Nanobody mutants against flagellar protein FliT

The target is flagellar protein FliT from the PVC group: MSDQEIIAVLVKERERCRQLVQLYQSLRAARDQGALPDPEVLQTANRILTQVLTHIRDLPRKPSTSLDTEDNRQEARRLLREIGDLLERAIVAERETRERATPKPAPPAGAVMNRAMRMYAGT

The starting nanobody, numbered sequentially rather than by an antibody scheme: QVQLVESGGGLVQPGGRLRLSCAASGFTDIPFRMQWYRQSPGTERELVAAIGVWSGRTDYGDSVKGRFTISRDNAKTTVYLEMNSLKPEDTATYYCSALTHKTEYWGRGTQVTVSS

A model of the two together, with the target as the first chain:
Amino acid sequence: MSDQEIIAVLVKERERCRQLVQLYQSLRAARDQGALPDPEVLQTANRILTQVLTHIRDLPRKPSTSLDTEDNRQEARRLLREIGDLLERAIVAERETRERATPKPAPPAGAVMNRAMRMYAGT
Amino acid sequence: QVQLVESGGGLVQPGGRLRLSCAASGFTDIPFRMQWYRQSPGTERELVAAIGVWSGRTDYGDSVKGRFTISRDNAKTTVYLEMNSLKPEDTATYYCSALTHKTEYWGRGTQVTVSS
């Protein structure tokens, strides 16, 4: 997998994370107005979270051989920190709406993100 | 199996400083956010400081901004709270908290007493 392919995956997952945050913010806003959560919005949010974690999990396990330049390493690191921030915000918001919803099984977010951060962001 | 162990509490004079530590172990789903809360008898727990594990972002309660600093040692999964310019109002039990996707874990707490 080339540097461009890895960066393209991270760019796409960042966009999915932005969508995820918007969905959970809309559920939170509806809850604050006394409305029940929309089941289709909940289902879409769970699907997006699962996709993000699956696609990040499936990145190459030895990224140091896949990223050829310091510029590409810095870009991947920046993208993973942005994804991490967005996921942290999304998961907090999801927990605040969980009163009625049981999440579908998803890859373990902590393990997935911590591995990706170690491999691509140097943490 | 999951353990959060706080340390570094004690008795200190007003204007003094302390450094709290929280050692985290036993996680299968590694936390994405680590937090310090405090509680005095008869009050609700209040957020003191938080750090995002993936992002590195920090947040502070209004009453401690500029005096307290949260930091994290990625290698040991240890979180610190550096407390400067301590006031009698900072007297409380301080709790470490770890947030995972599934649940929130709490330590047993460490006492901080600021008194003459």
């Amino acid at each position: 997998m080339s540097d461009q392919e890895i960066i393209a995956v991270l760019v796409k997952e960042r966009e999915r994370c932005r969508q995820l945050v918007q969905l959970y913010q809309s559920l939170r806003a509806a809850r604050d107005q006394g409305a029940l959560p929309d089941p289709e919005v909940l289902q879409t949010a769970n699907r997006i979270l699962t996709q993000v974690l699956t696609h990040i999990r499936d990145l190459p396990r030895k990224p140091s051989t896949s990223l050829d330049t310091e510029d590409n390493r810095q870009e991947a690191r920046r993208l993973l920190r942005e994804i991490g921030d967005l996921l942290e915000r999304a998961i907090v918001a999801e927990r605040e709406t969980r009163e009625r919803a049981t999440p579908k099984p998803a890859p373990p977010a902590g393990a997935v993100m911590n591995r990706a951060m170690r491999m691509y962001a140097g943490t | 199996q999951v353990q959060l162990v706080e340390s570094g509490g004690g008795l200190v004079q007003p204007g003094g400083r302390l450094r709290l530590s929280c050692a985290a172990s036993g996680f299968t789903d590694i936390p994405f956010r680590m937090q310090w809360y405090r509680q005095s008898p008869g009050t609700e727990r209040e957020l003191v400081a938080a750090i995002g594990v993936w992002s590195g972002r920090t947040d502070y309660g209004d009453s401690v901004k500029g005096r307290f600093t949260i930091s994290r040692d990625n290698a040991k999964t240890t979180v610190y709270l550096e407390m400067n310019s301590l006031k009698p109002e900072d007297t409380a039990t301080y709790y470490c908290s770890a947030l995972t996707h599934k649940t929130e874990y709490w330590g047993r707490g460490t006492q901080v007493t600021v008194s003459s």

Every structure and binding call here comes from prediction, not measurement.

The first mutant, H101Y with K102Q in CDR3, probably binds more tightly than the start in the modelling. Y101 keeps the histidine's packing on FliT's I91 and backbone hydrogen bond to R98, and also reaches L49 and A106. Q102 gives up the lysine's backbone bond to the target's R95. The larger ring may cover more nonpolar surface, though the pair shares the credit. Both replacements carry forward.

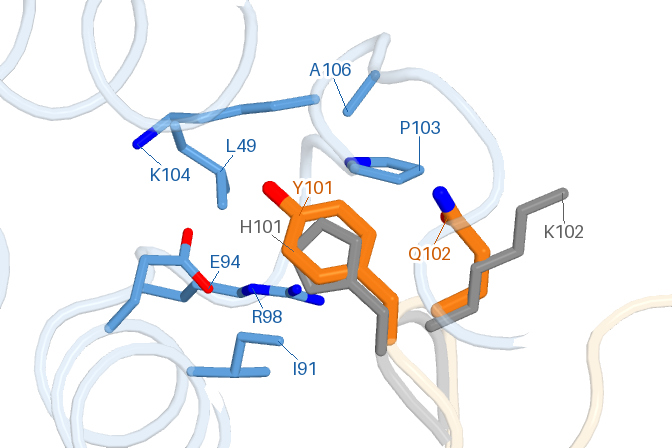
H101Y and K102Q near FliT's L49, I91 and R98, with old side chains gray, new ones orange and target residues blue. Each close-up shows one of several predicted models, with close polar atoms joined by dashes; some don't hold up in repeat predictions, and the text doesn't count them.

Following I30W in CDR1 and G52Y in CDR2, predicted binding is enhanced. W30 touches FliT's G110 but drops the isoleucine's contact with N114. Y52 rests against the target's E88, which glycine hardly reached, plausibly filling a gap. The binder's Q102 also gains a backbone bond to FliT's R95. This becomes the best design so far.

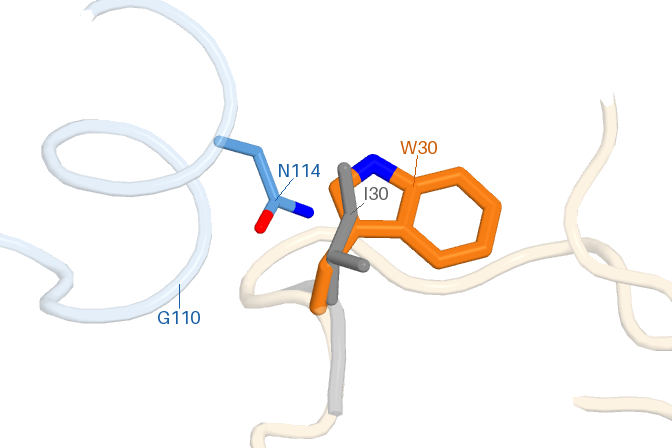
I30W beside the target's G110 and N114.

With F32Y in CDR1 and R57Q in CDR2, FliT is predicted to be engaged far worse than by the best design so far, and no reliable pose emerges. F32 sat against the target's E88, I91 and V92, where an added hydroxyl may fit poorly. Glutamine cannot reproduce R57's salt bridge to FliT's D85. Either could be responsible, and neither is kept.

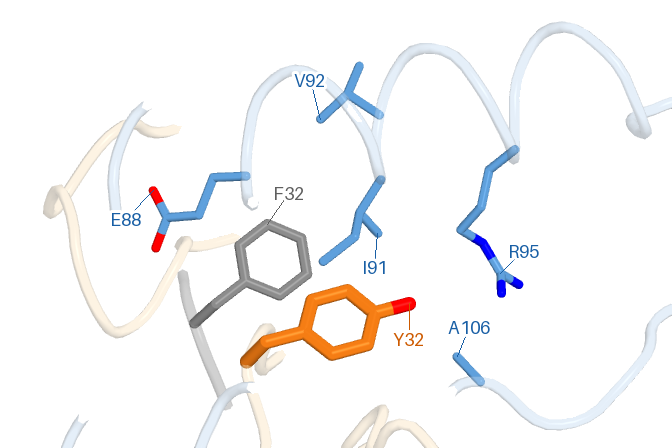
F32Y among FliT's E88, I91 and V92.

With Y52G and Q102R installed, the nanobody is expected to be an inferior binder. Position 52 loses its packing on FliT's E88, and backbone bonds disappear from position 102 to R95 and R98 and from Y101 to R95. The binder's E104 gains a salt bridge to R95 and Y101 touches A106, apparently without compensating. Y52 and Q102 stay.

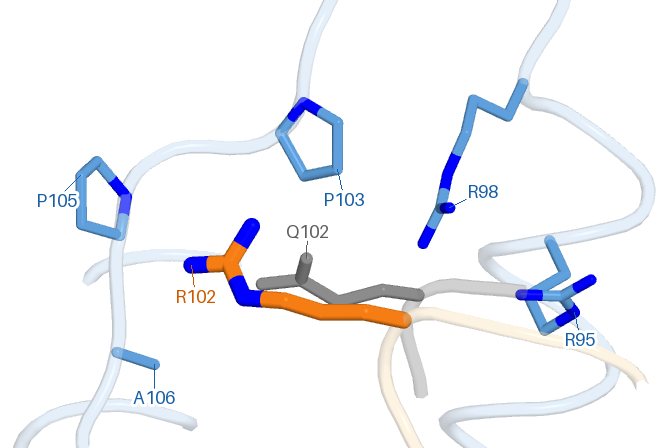
Q102R near the target's R95 and R98.

Combining D29S in CDR1 with Y52P and S55R in CDR2 probably weakens binding greatly, with no trustworthy complex predicted. D29 lay on FliT's P108 and hydrogen-bonded to the backbone of A109, G110 and A111, which shorter, neutral serine may struggle to match. Proline constrains CDR2 and removes the ring on the target's E88, while arginine may crowd the spot where S55 bonded to E88. All are discarded.

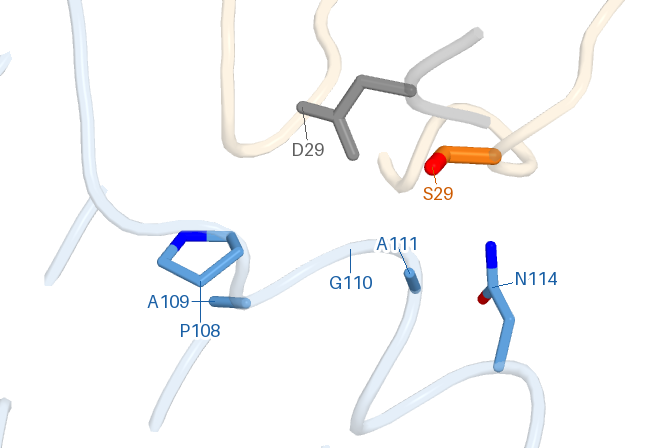
D29S by FliT's P108, A109, G110 and A111.

After D29M, F32H and Y101H, predicted binding falls sharply and the placement is uncertain. Methionine lacks D29's oxygens for bonding to the target backbone, and histidine is more polar than the F32 that covered FliT's I91 and V92. Y101 had reached the target's L49, but H101 gave a pose in the starting design, so that reversion seems unlikely to be the whole explanation. None carries forward.

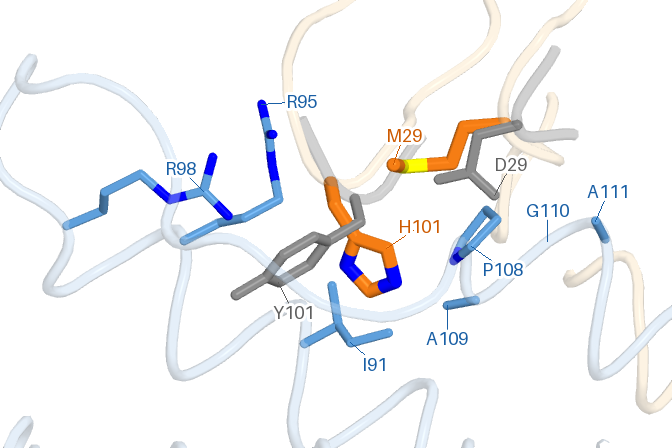
Y101H and D29M laid onto the earlier pose, with FliT's I91, R98 and P108 to A111.

With W30R and Y52G in place, the model has FliT held less well than by the best design so far. R30 touches the target's N114 instead of G110, and G52 only grazes E88. Over in CDR3, L99, Y101 and Q102 lose contacts with FliT's R95, suggesting a shift across the interface. The mutant is dropped.

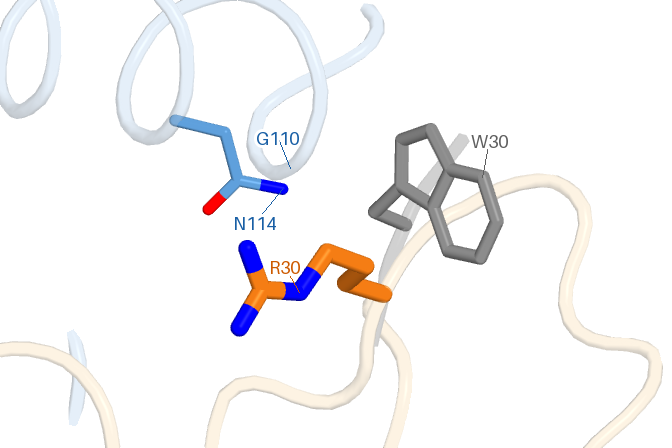
W30R next to the target's G110 and N114.

W54F and S55N in CDR2, with T103Y in CDR3, make a far poorer predicted binder, with no dependable pose. W54 spanned FliT's G84, L87, E88, I91, A109 and M113 and hydrogen-bonded to N114. Phenylalanine is smaller and lacks the indole NH. Asparagine may upset S55's bonding to the target's E88, whereas T103 only brushed R95. I suspect CDR2, but all three are set aside.

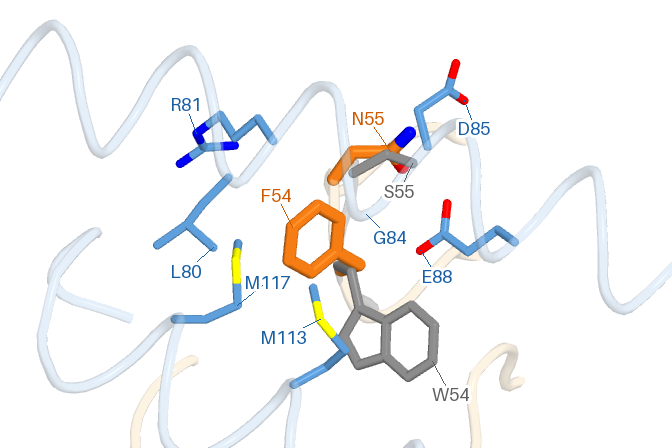
W54F and S55N overlaid on the earlier pose, near FliT's G84, D85, E88 and M113.

Pairing W30R with Y52N probably loosens the modelled binding, so neither is kept. R30 moves from FliT's G110 to N114, near the like-charged R118. N52 hydrogen-bonds to the target's G84 backbone and E88, and the binder's R33 gains a salt bridge to E88. However, W54 loses its hold on E88 and F32 leaves V92. New polar contacts may be costing established ones.

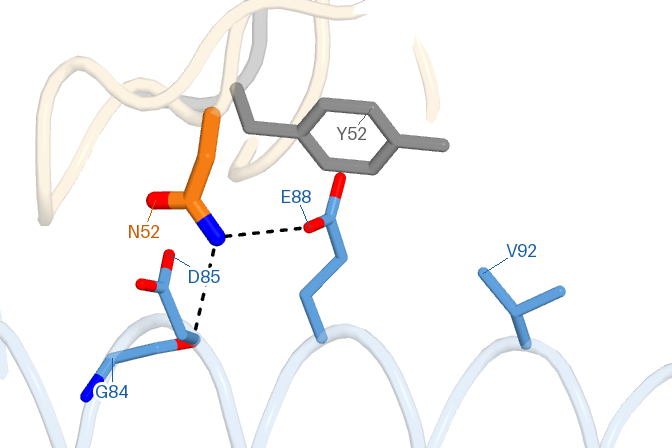
Y52N with the target's G84, D85 and E88.

Following Y52A and R57E, computed binding is greatly reduced and no convincing pose forms. Alanine removes the ring that lay on FliT's E88. Glutamate turns R57's attraction to the target's D85 into likely repulsion, even though it removes a positive charge near R89. Both are rejected.

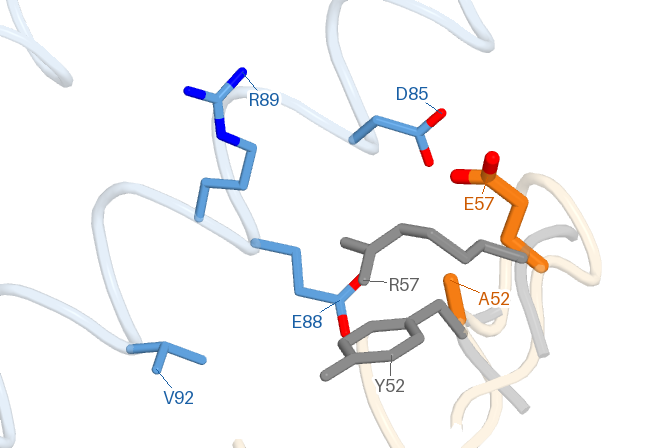
R57E and Y52A near FliT's D85, E88 and R89.

With W30D in CDR1 and T103D and E104D in CDR3, FliT is predicted to be engaged better than by the best design so far. D30 still touches the target's G110 and adds a hydrogen bond to N114. D104 forms a salt bridge with R95, which E104 only skimmed, while position 103 remains peripheral. The binder's F32 also reaches R95, though Q102 loses its bond there. Short acids seem to suit these polar partners, and all three carry forward.

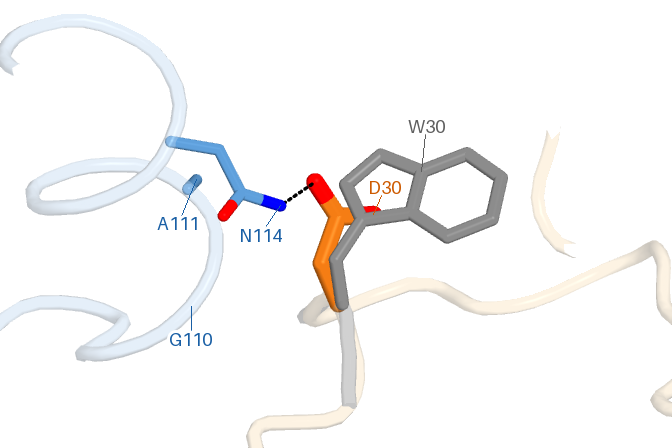
W30D beside the target's G110, A111 and N114.

With D29S and W54Y installed, expect a much inferior binder, since the prediction finds no reliable pose. Serine removes the carboxylate facing FliT's G110 and A111 backbone. Tyrosine stays aromatic, but its shape and donor position may not reproduce W54's fit against the target's L87, M113 and N114. The best design so far stands.

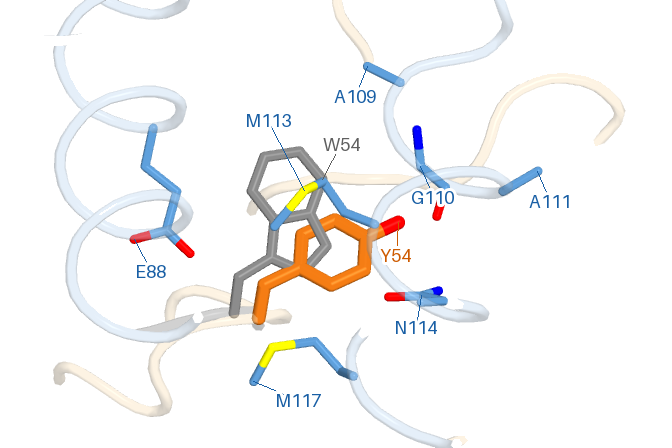
W54Y on the earlier pose, near FliT's E88, M113 and N114.

S55K with R57K probably leaves binding far weaker, and the model cannot place the nanobody with confidence. Lysines might look suited to FliT's acidic D85 and E88. But S55 fitted closely against both, and R57's flat guanidinium may pair with D85 in a way lysine cannot. Geometry seems to matter beyond charge, and neither is retained.

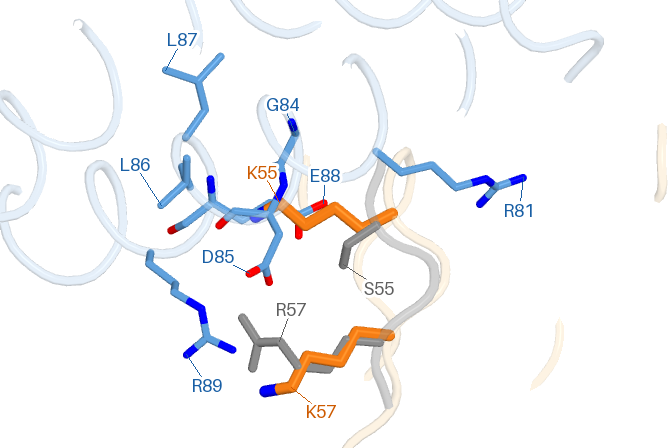
S55K and R57K laid onto the earlier pose, by the target's D85, E88 and R89.

After W54S and D104S, predicted binding drops steeply, with no credible complex. Serine cannot cover the broad FliT patch under W54, including L87, I91 and M113, and S104 has no charge for the salt bridge to R95. Two different kinds of contact go together, so the blame cannot be split. Both are discarded.

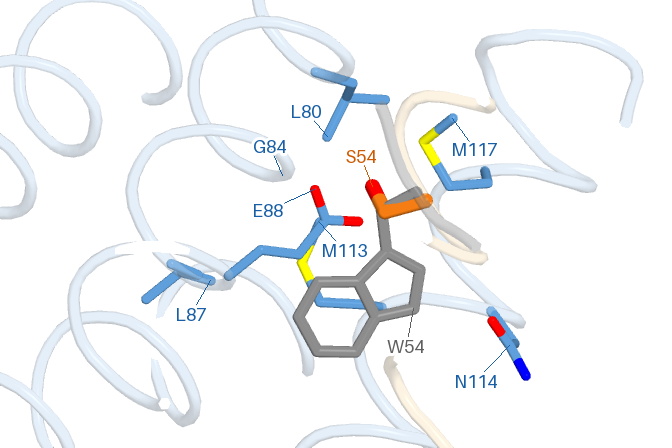
W54S overlaid on the earlier pose, near FliT's L87, E88 and M113.

With D29G and F32H in CDR1, the target is expected to be held far worse than by the best design so far, and the pose is unresolved. Glycine offers no side chain to FliT's G110 and A111 backbone and may loosen the loop. Histidine is probably a poorer partner than phenylalanine for the target's I91 and V92. Neither stays.

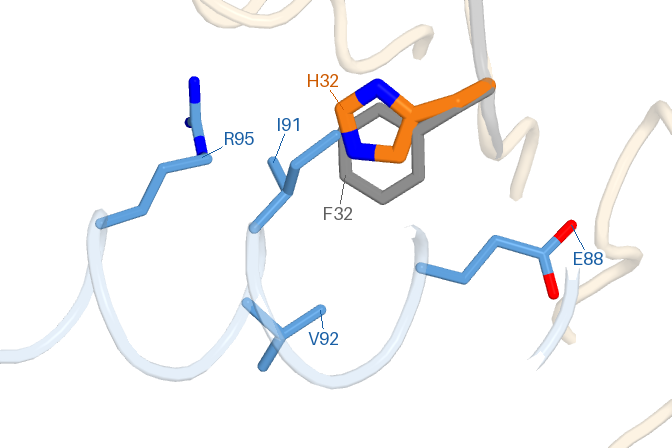
F32H on the earlier pose, with the target's E88, I91, V92 and R95.

Installing Y52R and S55D gives a much inferior predicted binder, although it does have a pose. R52 goes beyond tyrosine's packing to form salt bridges with FliT's D85 and E88. But D55 loses serine's bonds to E88 and sits near the like-charged D85. The binder's D29 also loses its bonds to the target backbone, and F32 leaves V92. Those losses apparently outweigh the new bridges, and the pair is dropped.

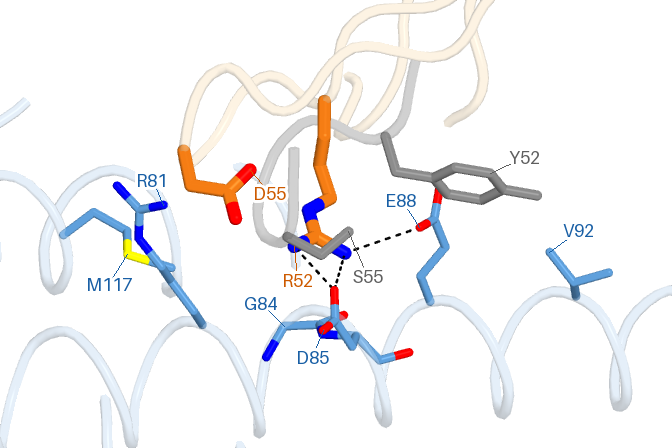
Y52R and S55D near FliT's G84, D85 and E88.

T100I with Y101R in CDR3 probably weakens binding severely, with no firm pose predicted. T100 bonded to FliT's R95 through backbone, so its contact does not directly explain a side-chain effect. Arginine replaces the ring on the target's L49 and I91 and brings positive charge toward R95 and R98, a plausible mismatch. Neither carries forward.

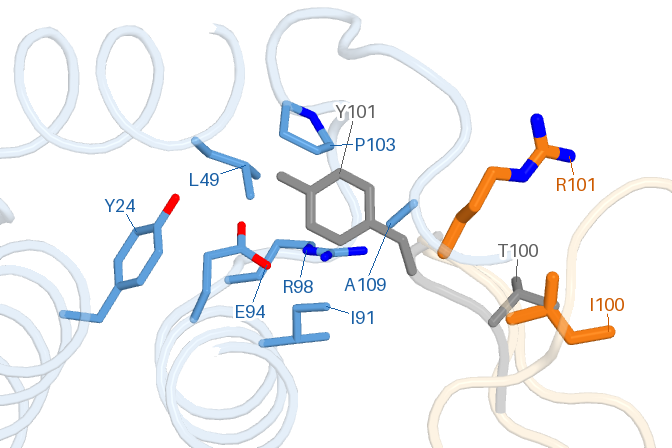
Y101R and T100I laid onto the earlier pose, near the target's L49, I91 and R98.

Following L99D and Q102W in CDR3, predicted binding is essentially unaltered. D99 forms a salt bridge with FliT's R95, which leucine scarcely touched. W102 keeps the backbone bond to R98 and spreads over the target's T102 to P105. Meanwhile the binder's D104 loses its bridge to R95, and its R33 nears that same positive charge. Gains and losses may cancel, and the best design so far is kept.

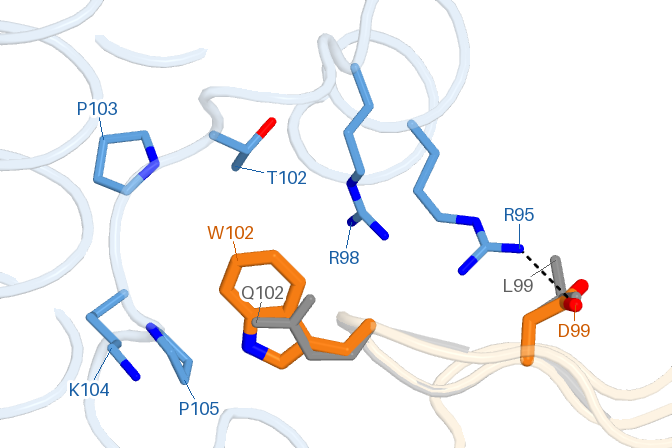
Q102W and L99D with FliT's R95, R98 and T102 to P105.

With Y52M, V53S and W54T in CDR2, modelled engagement is far worse than for the best design so far, and no pose is dependable. V53 had little contact with FliT, so the likelier causes are losing Y52's ring on E88 and W54's wide footprint, which threonine is too small to fill. These are not kept.

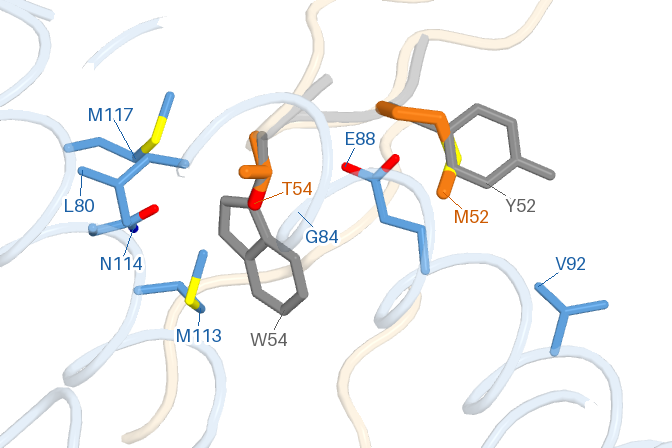
W54T and Y52M overlaid on the earlier pose, near the target's E88, M113 and N114.

The best design overall carries I30D, G52Y, H101Y, K102Q, T103D and E104D, and is predicted to bind far better than the start, with a confident interface: QVQLVESGGGLVQPGGRLRLSCAASGFTDDPFRMQWYRQSPGTERELVAAIYVWSGRTDYGDSVKGRFTISRDNAKTTVYLEMNSLKPEDTATYYCSALTYQDDYWGRGTQVTVSS

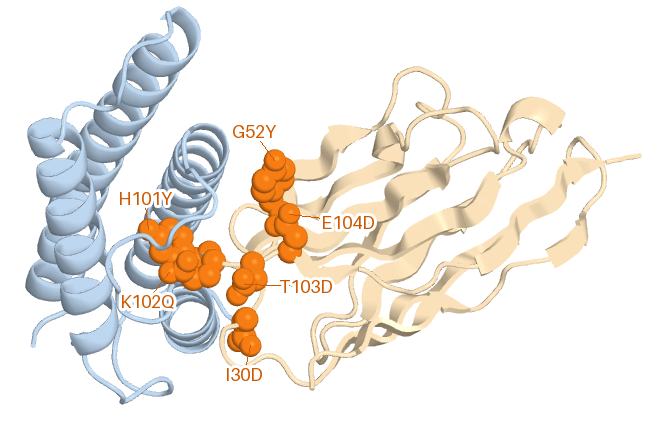
The final complex, with FliT pale blue, the nanobody pale orange and side chains that differ from the start as orange spheres.

Replacements always came in groups, so individual preferences are inferences. The predictions favor aromatic cover on and around FliT's E88 to V92 stretch of helix: W54 reaching across to M113, F32 on I91 and V92, Y52 on E88, and Y101 on I91 and L49. They also favor matched polar partners, with the binder's small S55 at E88, R57 at D85, D29 at the G110 and A111 backbone, D30 at N114, and an acid in CDR3 facing R95. CDR3's backbone bonds to the target's R95 and R98 look worth preserving, while binder position 102 appears to tolerate a large ring.

The predictions argue against shrinking W54, making F32 more polar, removing D29's carboxylate or enlarging S55. They also disfavor acids beside FliT's D85, arginines at binder positions 30, 101 and 102, and new salt bridges that come at the expense of the existing fit.